# Fitting an antibody to a Kazal domain

This site mixes hydrophobic side chains with acidic groups and strand backbone. A binder must cover the greasy parts while finding partners for the polar groups it takes out of water. The target is a Kazal domain protein from the FCB group of bacteria, and the binder is an antibody Fv.

Target, possibly one domain of a longer protein: MYLFCFTTLLGCTSNDEKVTKGCIDPNLIDENAICTEEYFPVCGCDGIVYSNACKASSAGVISYSDGICD

Starting Fv: VH: QVQLVQSGGEVKKPGASVKVSCKASGYTFTNVLISWVRQAPGQGLEWMGWISDQLNAAKYAQKVQGRVSMTIDTHTSTANMELRSLRSDDTAVYYCAKWNLRTPENPNVKTEVVWGQGTTVTVSS VL: DVVMTQSPLSLPVTLGQPASISCRSSQSLLDSNGNHKLSWFQQRPGQSPRRLIYKASNRASGVPDRFSGSGSGTDFTLKISRVEAEDVGVYYCMQLLSYPWTFGGGTKVEIK

Folding the sequences together gives this model.
């Protein structure tokens, strides 16, 4: 199956090639993460405002800073 | 054009309170942060704080902590800032500013900052 | 609090000539993502402020390209390549790296 083996590598790459500059690490994504309800917003390296660092990390964001995105 | 329309100017006595409103006509306050900034006569800009329904949070500048309350009513697309125990040095033009936020729910919103027209609050005896 | 110091306080400029405004912060404005959390605002006489620049060097939508921002760390500059009559007003830098958010004292640009 040409597409499975090659597309597993290239397909994941083509669909997830948007891990641009290394901001989103697909292996860190955890849609089932239990995060506190602390409201301490951070700006992810993806330019998205997350309500706290746990939610940023669970979205696969590898770098974030305190506060909102400008 | 979408605009922020603020409530009219007010004259207050020391010790009173003032509530300044900021409304986006025909739109809801989703994916935004409302920041409040004041400007005393002939002076520069001073940040007072912000509130965001999206972040379910507010942050106040320490200088006004304890005297200020900020709220958002998403049904009326209205933000309010109340400043209590007014002093003469609270005389200023008060601005609201809407900051669009990119969030996981709306990641493609363009970052923009839109300011209201300002509300003059005069505190005099 | 992060102190923002602007210079000059007043900047008389001949129409069509360049203008340059300096802003210095008491600490680095570089965030963990590699962005400088520095904005520039213009306030024309009798009007509300308007954002010109964000992240030190990015022009906001609808801002003419004669406006440019530069700098890093603690030193930032706003430039107007050719001043027009409509550019009269007070210019403020603002940091949003740490609370409270703070503004510089302003630079008044006027036509001489």
């Amino acid at each position: 199956m040409y597409l499975f083996c090659f597309t597993t590598l290239l397909g994941c790459t083509s669909n997830d090639e948007k891990v641009t500059k290394g901001c989103i690490d697909p292996n860190l994504i955890d849609e089932n993460a239990i995060c506190t309800e602390e409201y301490f917003p951070v700006c992810g390296c993806d330019g998205i405002v997350y309500s706290n660092a746990c939610k940023a990390s669970s979205a696969g964001v590898i770098s974030y800073s305190d506060g909102i995105c400008d | 054009q979408v605009q922020l329309v603020q409530s009219g100017g007010e004259v207050k006595k020391p010790g009173a309170s003032v509530k300044v409103s900021c409304k986006a006509s025909g739109y809801t306050f989703t994916n935004v942060l409302i920041s409040w900034v004041r400007q005393a006569p002939g002076q520069g800009l001073e940040w007072m704080g912000w509130i965001s329904d999206q972040l379910n949070a507010a942050k106040y500048a320490q200088k006004v902590q304890g005297r200020v309350s900020m709220t958002i009513d998403t049904h009326t697309s209205t933000a309010n800032m109340e400043l209590r125990s007014l002093r003469s040095d609270d005389t200023a033009v008060y601005y609201c500013a809407k900051w669009n936020l990119r969030t996981p729910e709306n990641p493609n919103v363009k970052t923009e900052v839109v300011w209201g027209q300002g509300t003059t609050v005069t505190v005099s005896s | 609090d992060v102190v923002m110091t602007q210079s000059p306080l007043s900047l008389p400029v001949t129409l069509g000539q360049p203008a340059s405004i300096s802003c210095r912060s008491s600490q680095s404005l570089l965030d963990s993502n590699g962005n400088h959390k520095l904005s520039w605002f213009q306030q024309r006489p009798g009007q509300s402020p308007r954002r010109l620049i964000y992240k030190a060097s990015n022009r906001a939508s609808g801002v003419p390209d004669r406006f440019s921002g530069s700098g890093s760390g603690t030193d930032f500059t706003l430039k107007i390549s050719r001043v027009e009559a409509e550019d009269v007003g007070v210019y403020y830098c603002m940091q949003l790296l740490s609370y409270p958010w703070t503004f510089g004292g302003g630079t008044k640009v006027e036509i001489k």

All structures and binding changes here are computed by a model that judges each variant's interface, and none is measured. Each variant adds a mutation to the baseline, the best design so far. Binder residues are marked VH or VL and numbered sequentially along each chain.

## 1. What does VL L96→I do in CDR-L3?

The modelled interface improves, and this variant becomes the baseline. Leucine packs against target D70, while isoleucine also reaches target I68. Around D70, a salt bridge passes from VL K37 to VL R51, and VH W99 loses contact. The gain may owe as much to this rearrangement as to isoleucine itself.

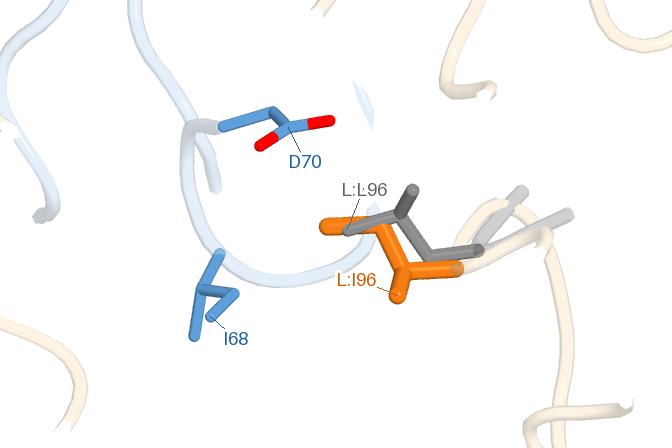
VL L96→I beside target I68 and D70, with the old side chain gray, the new one orange and target residues blue. Here and below, any dashes link polar atoms that lie close in one sampled model; the description keeps to bonds found in a majority of the models.

## 2. How does VH T103→M in CDR-H3 fare?

It is expected to be a much weaker binder. Threonine only grazes target I48 and V49, and with methionine no reliable pose emerges. The longer side chain may not fit, or the loop may depend on threonine for its shape.

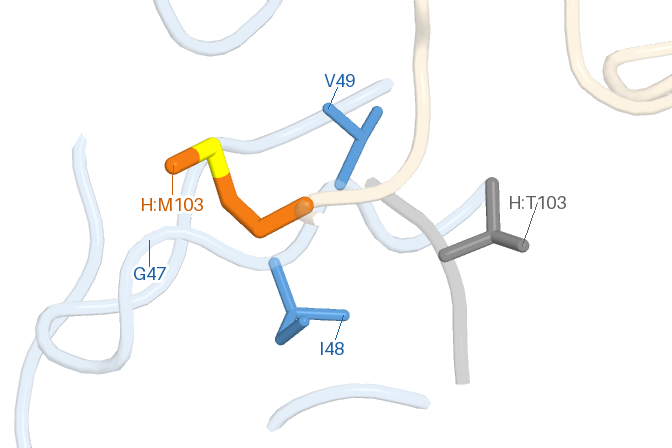
VH T103→M, laid onto the baseline pose, near target G47, I48 and V49.

## 3. What follows from VH R102→P in CDR-H3?

The predicted effect is negative. Arginine hydrogen-bonds to the backbone of target G47 and packs against target I48. Proline does neither, although the main-chain hydrogen bond to target V49 survives. The lost contacts need not be the cause, since proline also restricts the loop's shape.

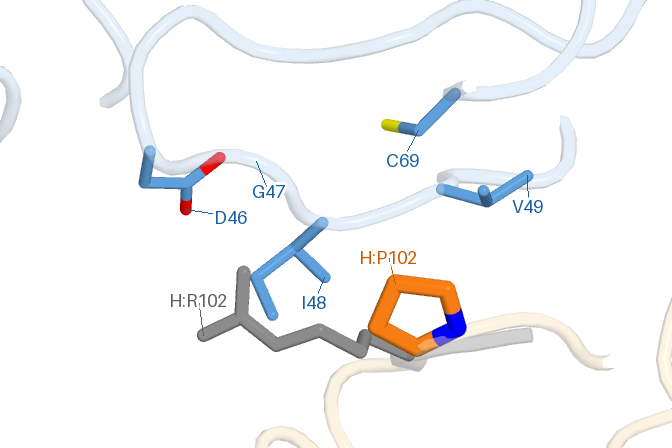
VH R102→P with target D46, G47, I48, V49 and C69.

## 4. What happens with VL N33→A in CDR-L1?

This variant comes out far behind in the prediction. Asparagine hydrogen-bonds to the backbone of target C43 and G44 and rests against target C45 and Y64. Alanine has no polar side chain, and the model cannot place the complex with confidence, suggesting that the amide anchors this loop.

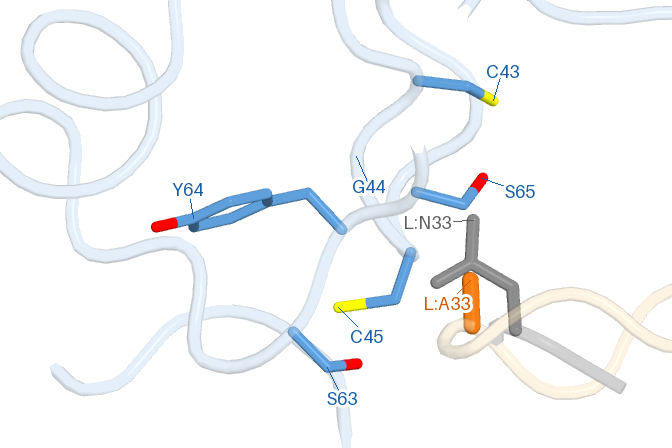
VL N33→A with target C43, G44, C45 and S63 to S65.

## 5. How does VH R102→K in CDR-H3 compare?

Predicted binding is essentially unchanged, so the baseline stands. Like proline, lysine gives up target G47 and I48 while keeping the main-chain bond to target V49. Arginine's side-chain contacts therefore look dispensable.

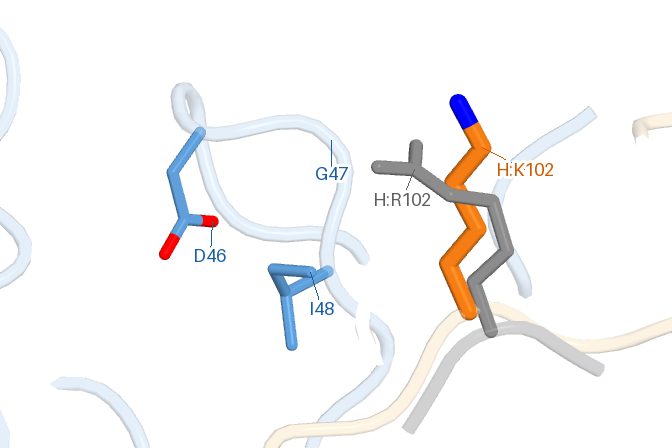
VH R102→K near target D46, G47 and I48.

## 6. What does VL I96→A do in CDR-L3?

The modelled interface deteriorates sharply. Isoleucine lies against target I68 and D70, whereas the alanine variant has no dependable pose. A lone methyl group probably leaves too much of this space empty.

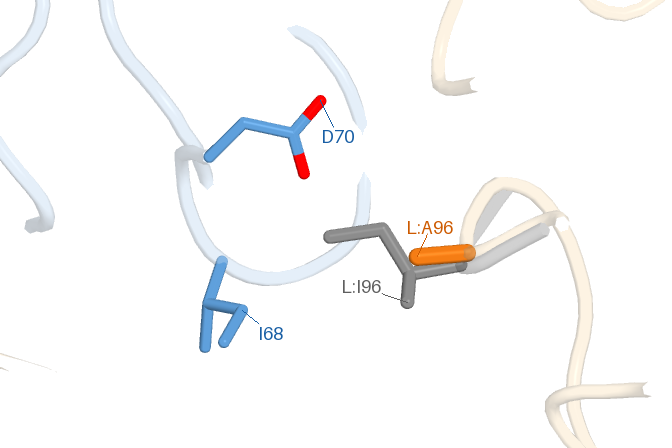
VL I96→A beside target I68 and D70.

## 7. How does VL D31→T in CDR-L1 fare?

The mutation is predicted to impair binding. Aspartate touches target S65 and hydrogen-bonds to it, but with threonine the pose is uncertain. A branched, neutral side chain may be a poor substitute for the carboxylate, either as a partner for serine or as support for the loop.

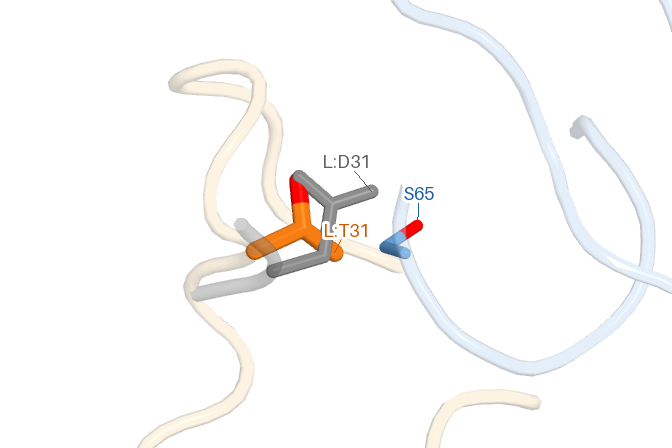
VL D31→T, laid onto the baseline pose, beside target S65.

## 8. What follows from VL Y99→R in CDR-L3?

A weaker binder is expected. Tyrosine only brushes target G67, and arginine finds no lasting contact despite the target's acidity. Such marginal contacts do not explain the loss, though the ring may support neighboring loops.

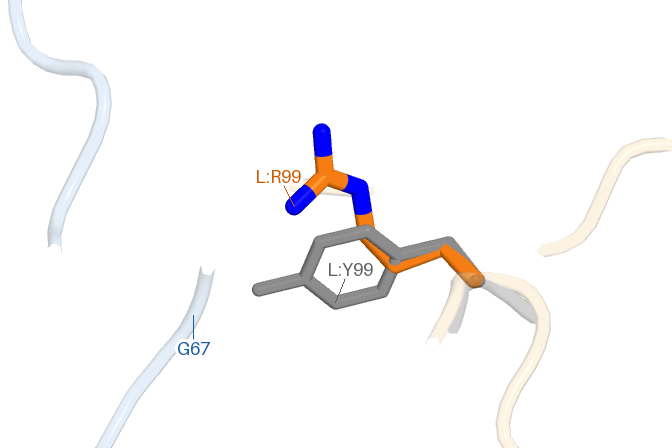
VL Y99→R near target G67.

## 9. What happens with VH T111→P in CDR-H3?

The variant comes out ahead in the prediction and takes over as the baseline. Both residues merely skim target D70. Elsewhere, VH L101 gains packing on target V49, VH R102 bonds to the backbone of target D46, and VH L55 meets target S51, while VL D31 and VL S32 loosen their hold on target S65. Proline plausibly steadies CDR-H3 in a useful shape.

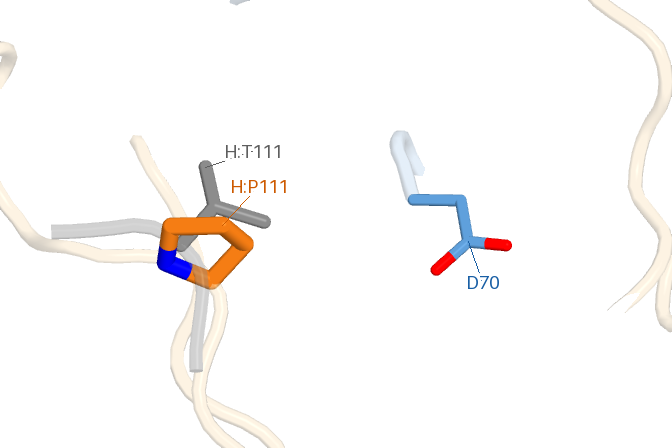
VH T111→P near target D70.

## 10. How does VL N33→D in CDR-L1 compare?

The predicted effect is strongly negative. Aspartate still packs against target C45, but the hydrogen bonds to the backbone of target C43 and G44 vanish. It has nearly asparagine's shape, yet lacks the NH₂ that can donate to carbonyl oxygens. Together with the alanine result, this points to a need for a donor, and burying a negative charge may add to the cost.

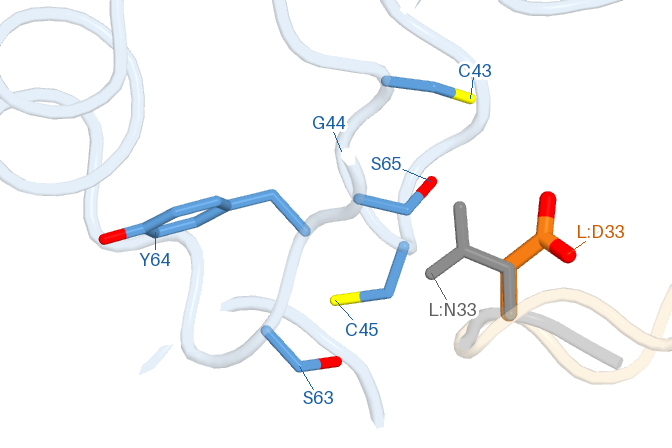
VL N33→D with target C43, G44, C45 and S63 to S65.

## 11. What does VH Q54→P do in CDR-H2?

It is predicted to improve binding, and the baseline now includes it. Neither residue keeps steady contact with the target. However, VH W50 and VH S52 now pack against target Y39, VH W99 reaches target I68, and VH L55 leaves target P41, V49 and S51. Proline seems to act indirectly, settling CDR-H2 around the target's tyrosine.

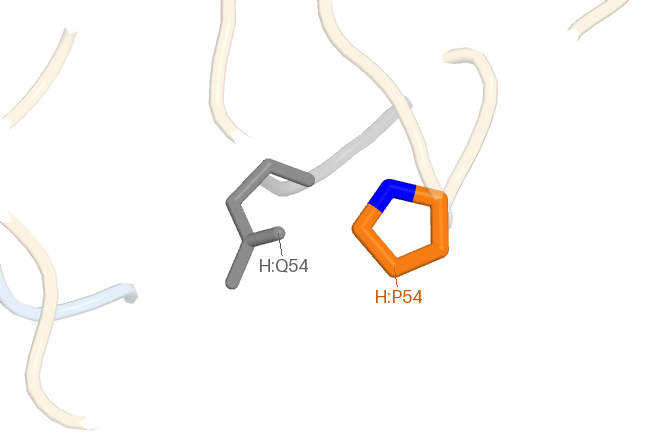
VH Q54→P, with the old binder laid onto the new pose and no target residue close enough to draw.

## 12. How does VH W99→Y in CDR-H3 fare?

The modelled interface deteriorates. Tryptophan packs against target I68, but tyrosine makes no steady contact. VL S32 and VL K37 also lose hydrogen bonds to the target's Y64–S65 stretch. The smaller, more polar ring probably cannot cover the isoleucine as well.

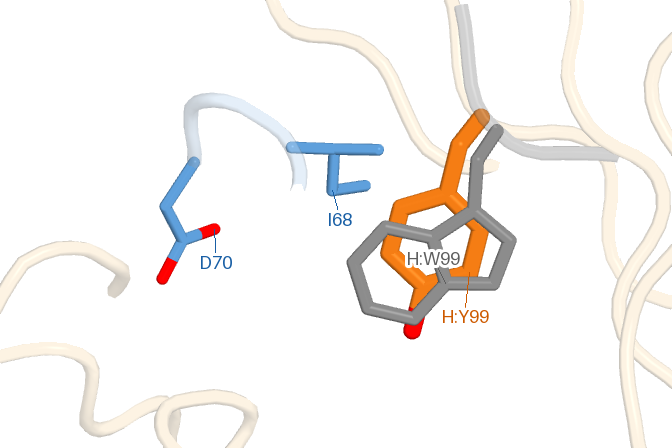
VH W99→Y near target I68 and D70.

## 13. What follows from VL K55→N in CDR-L2?

The prediction is about level, and lysine stays. Packing against target D70 gives way to a hydrogen bond with its backbone, while VH W99 and VL K37 shed some contacts. Positive charge appears optional here, even beside an acidic residue.

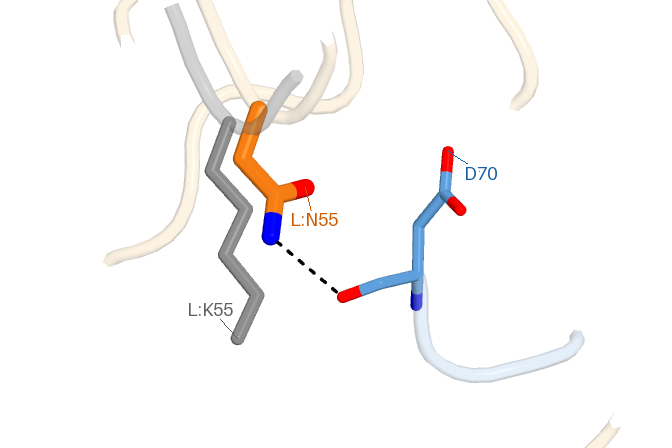
VL K55→N beside target D70.

## 14. What does VH R102→P in CDR-H3 do on the present baseline?

This time predicted binding hardly moves, and arginine is retained. Proline again drops target G47 and I48 and preserves the main-chain bond to target V49, presumably through its carbonyl. The prolines adopted since variant 3 may make the loop more tolerant, but the contacts do not explain the difference.

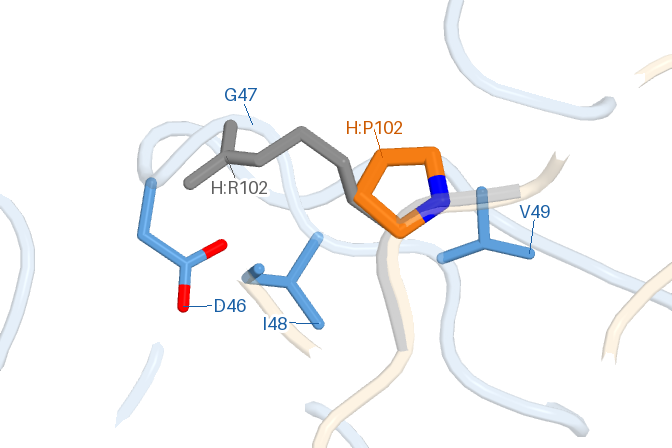
VH R102→P with target D46, G47, I48 and V49.

## 15. What happens with VH L101→N in CDR-H3?

The variant falls behind in the prediction. Asparagine touches target V49 and I68 just as leucine does, but a polar amide is likely a poor match for these hydrocarbon side chains. VL K37 also loses hydrogen bonds to target S65 and D66.

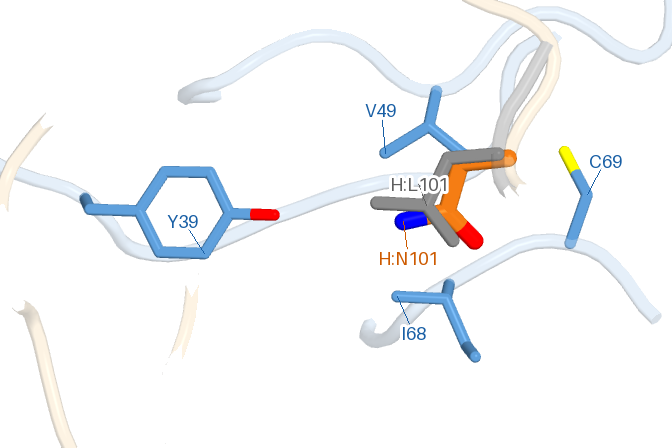
VH L101→N among target Y39, V49, I68 and C69.

## 16. How does VL I96→L in CDR-L3 compare?

Restoring leucine has a neutral predicted effect, so isoleucine remains. Both now pack against target I68 and D70, while CDR-L1 trades some hydrogen bonds for others. Isoleucine's early advantage seems to depend on its surroundings, with hydrophobic bulk being the consistent need.

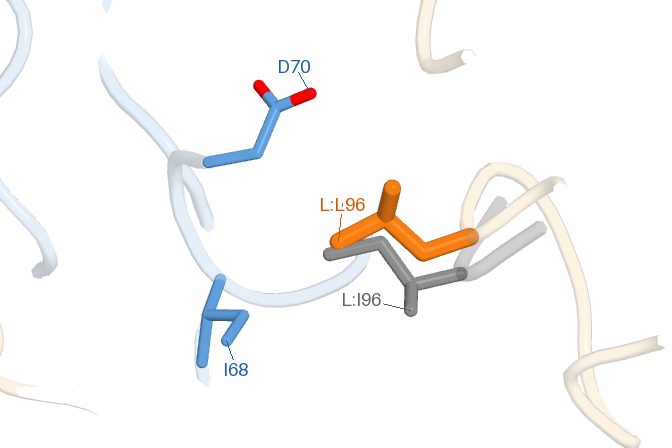
VL I96→L beside target I68 and D70.

## 17. What does VH A57→T do in CDR-H2?

The modelled interface is about as good as before, and alanine is kept. Either residue packs against target Y39, and with threonine VH P54 touches it too. There appears to be room for a slightly larger side chain, but no reward.

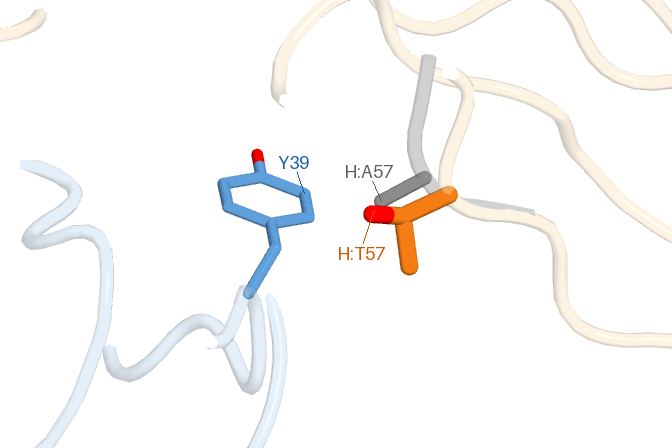
VH A57→T beside target Y39.

## The resulting design

The best design carries VL L96→I, VH T111→P and VH Q54→P. It is predicted to bind far better than the starting Fv, and its interface is modelled with confidence.

Final Fv: VH: QVQLVQSGGEVKKPGASVKVSCKASGYTFTNVLISWVRQAPGQGLEWMGWISDPLNAAKYAQKVQGRVSMTIDTHTSTANMELRSLRSDDTAVYYCAKWNLRTPENPNVKPEVVWGQGTTVTVSS VL: DVVMTQSPLSLPVTLGQPASISCRSSQSLLDSNGNHKLSWFQQRPGQSPRRLIYKASNRASGVPDRFSGSGSGTDFTLKISRVEAEDVGVYYCMQILSYPWTFGGGTKVEIK

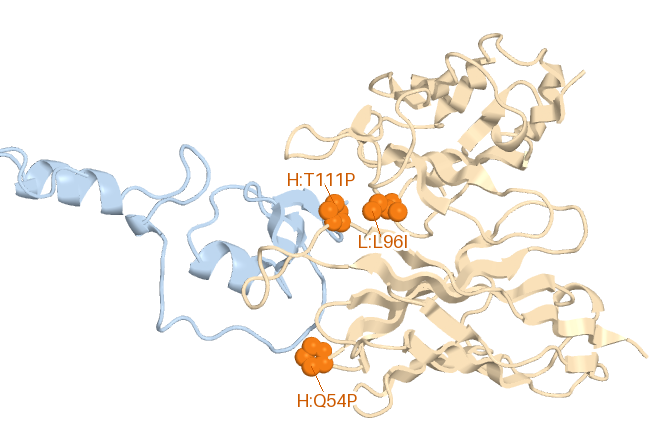
The final complex, with the target pale blue, the binder pale orange and the side chains that differ from the start as orange spheres.

## What this target wants

The predictions favor a hydrophobic enclosure around target I68, formed by VH L33, VH W99, VH L101, VL I96 and VL W101. Within it, they prefer tryptophan at VH 99, a nonpolar residue at VH 101, and isoleucine or leucine at VL 96. Smaller or more polar replacements are best avoided.

They also favor specific polar partners: asparagine at VL 33 for the backbone of target C43 and G44, and aspartate at VL 31 beside target S65. VH 102 pairs with target V49 through its main chain, leaving some freedom in the side chain. Target D70 forms a salt bridge with VL R51, yet charge at VL 55 seems unnecessary, and CDR-H2 packs around target Y39.

Finally, residues that scarcely meet the target still matter in the models. Prolines at VH 54 and VH 111 are favored, probably for shaping their loops, while methionine at VH 103 and arginine at VL 99 are changes to avoid.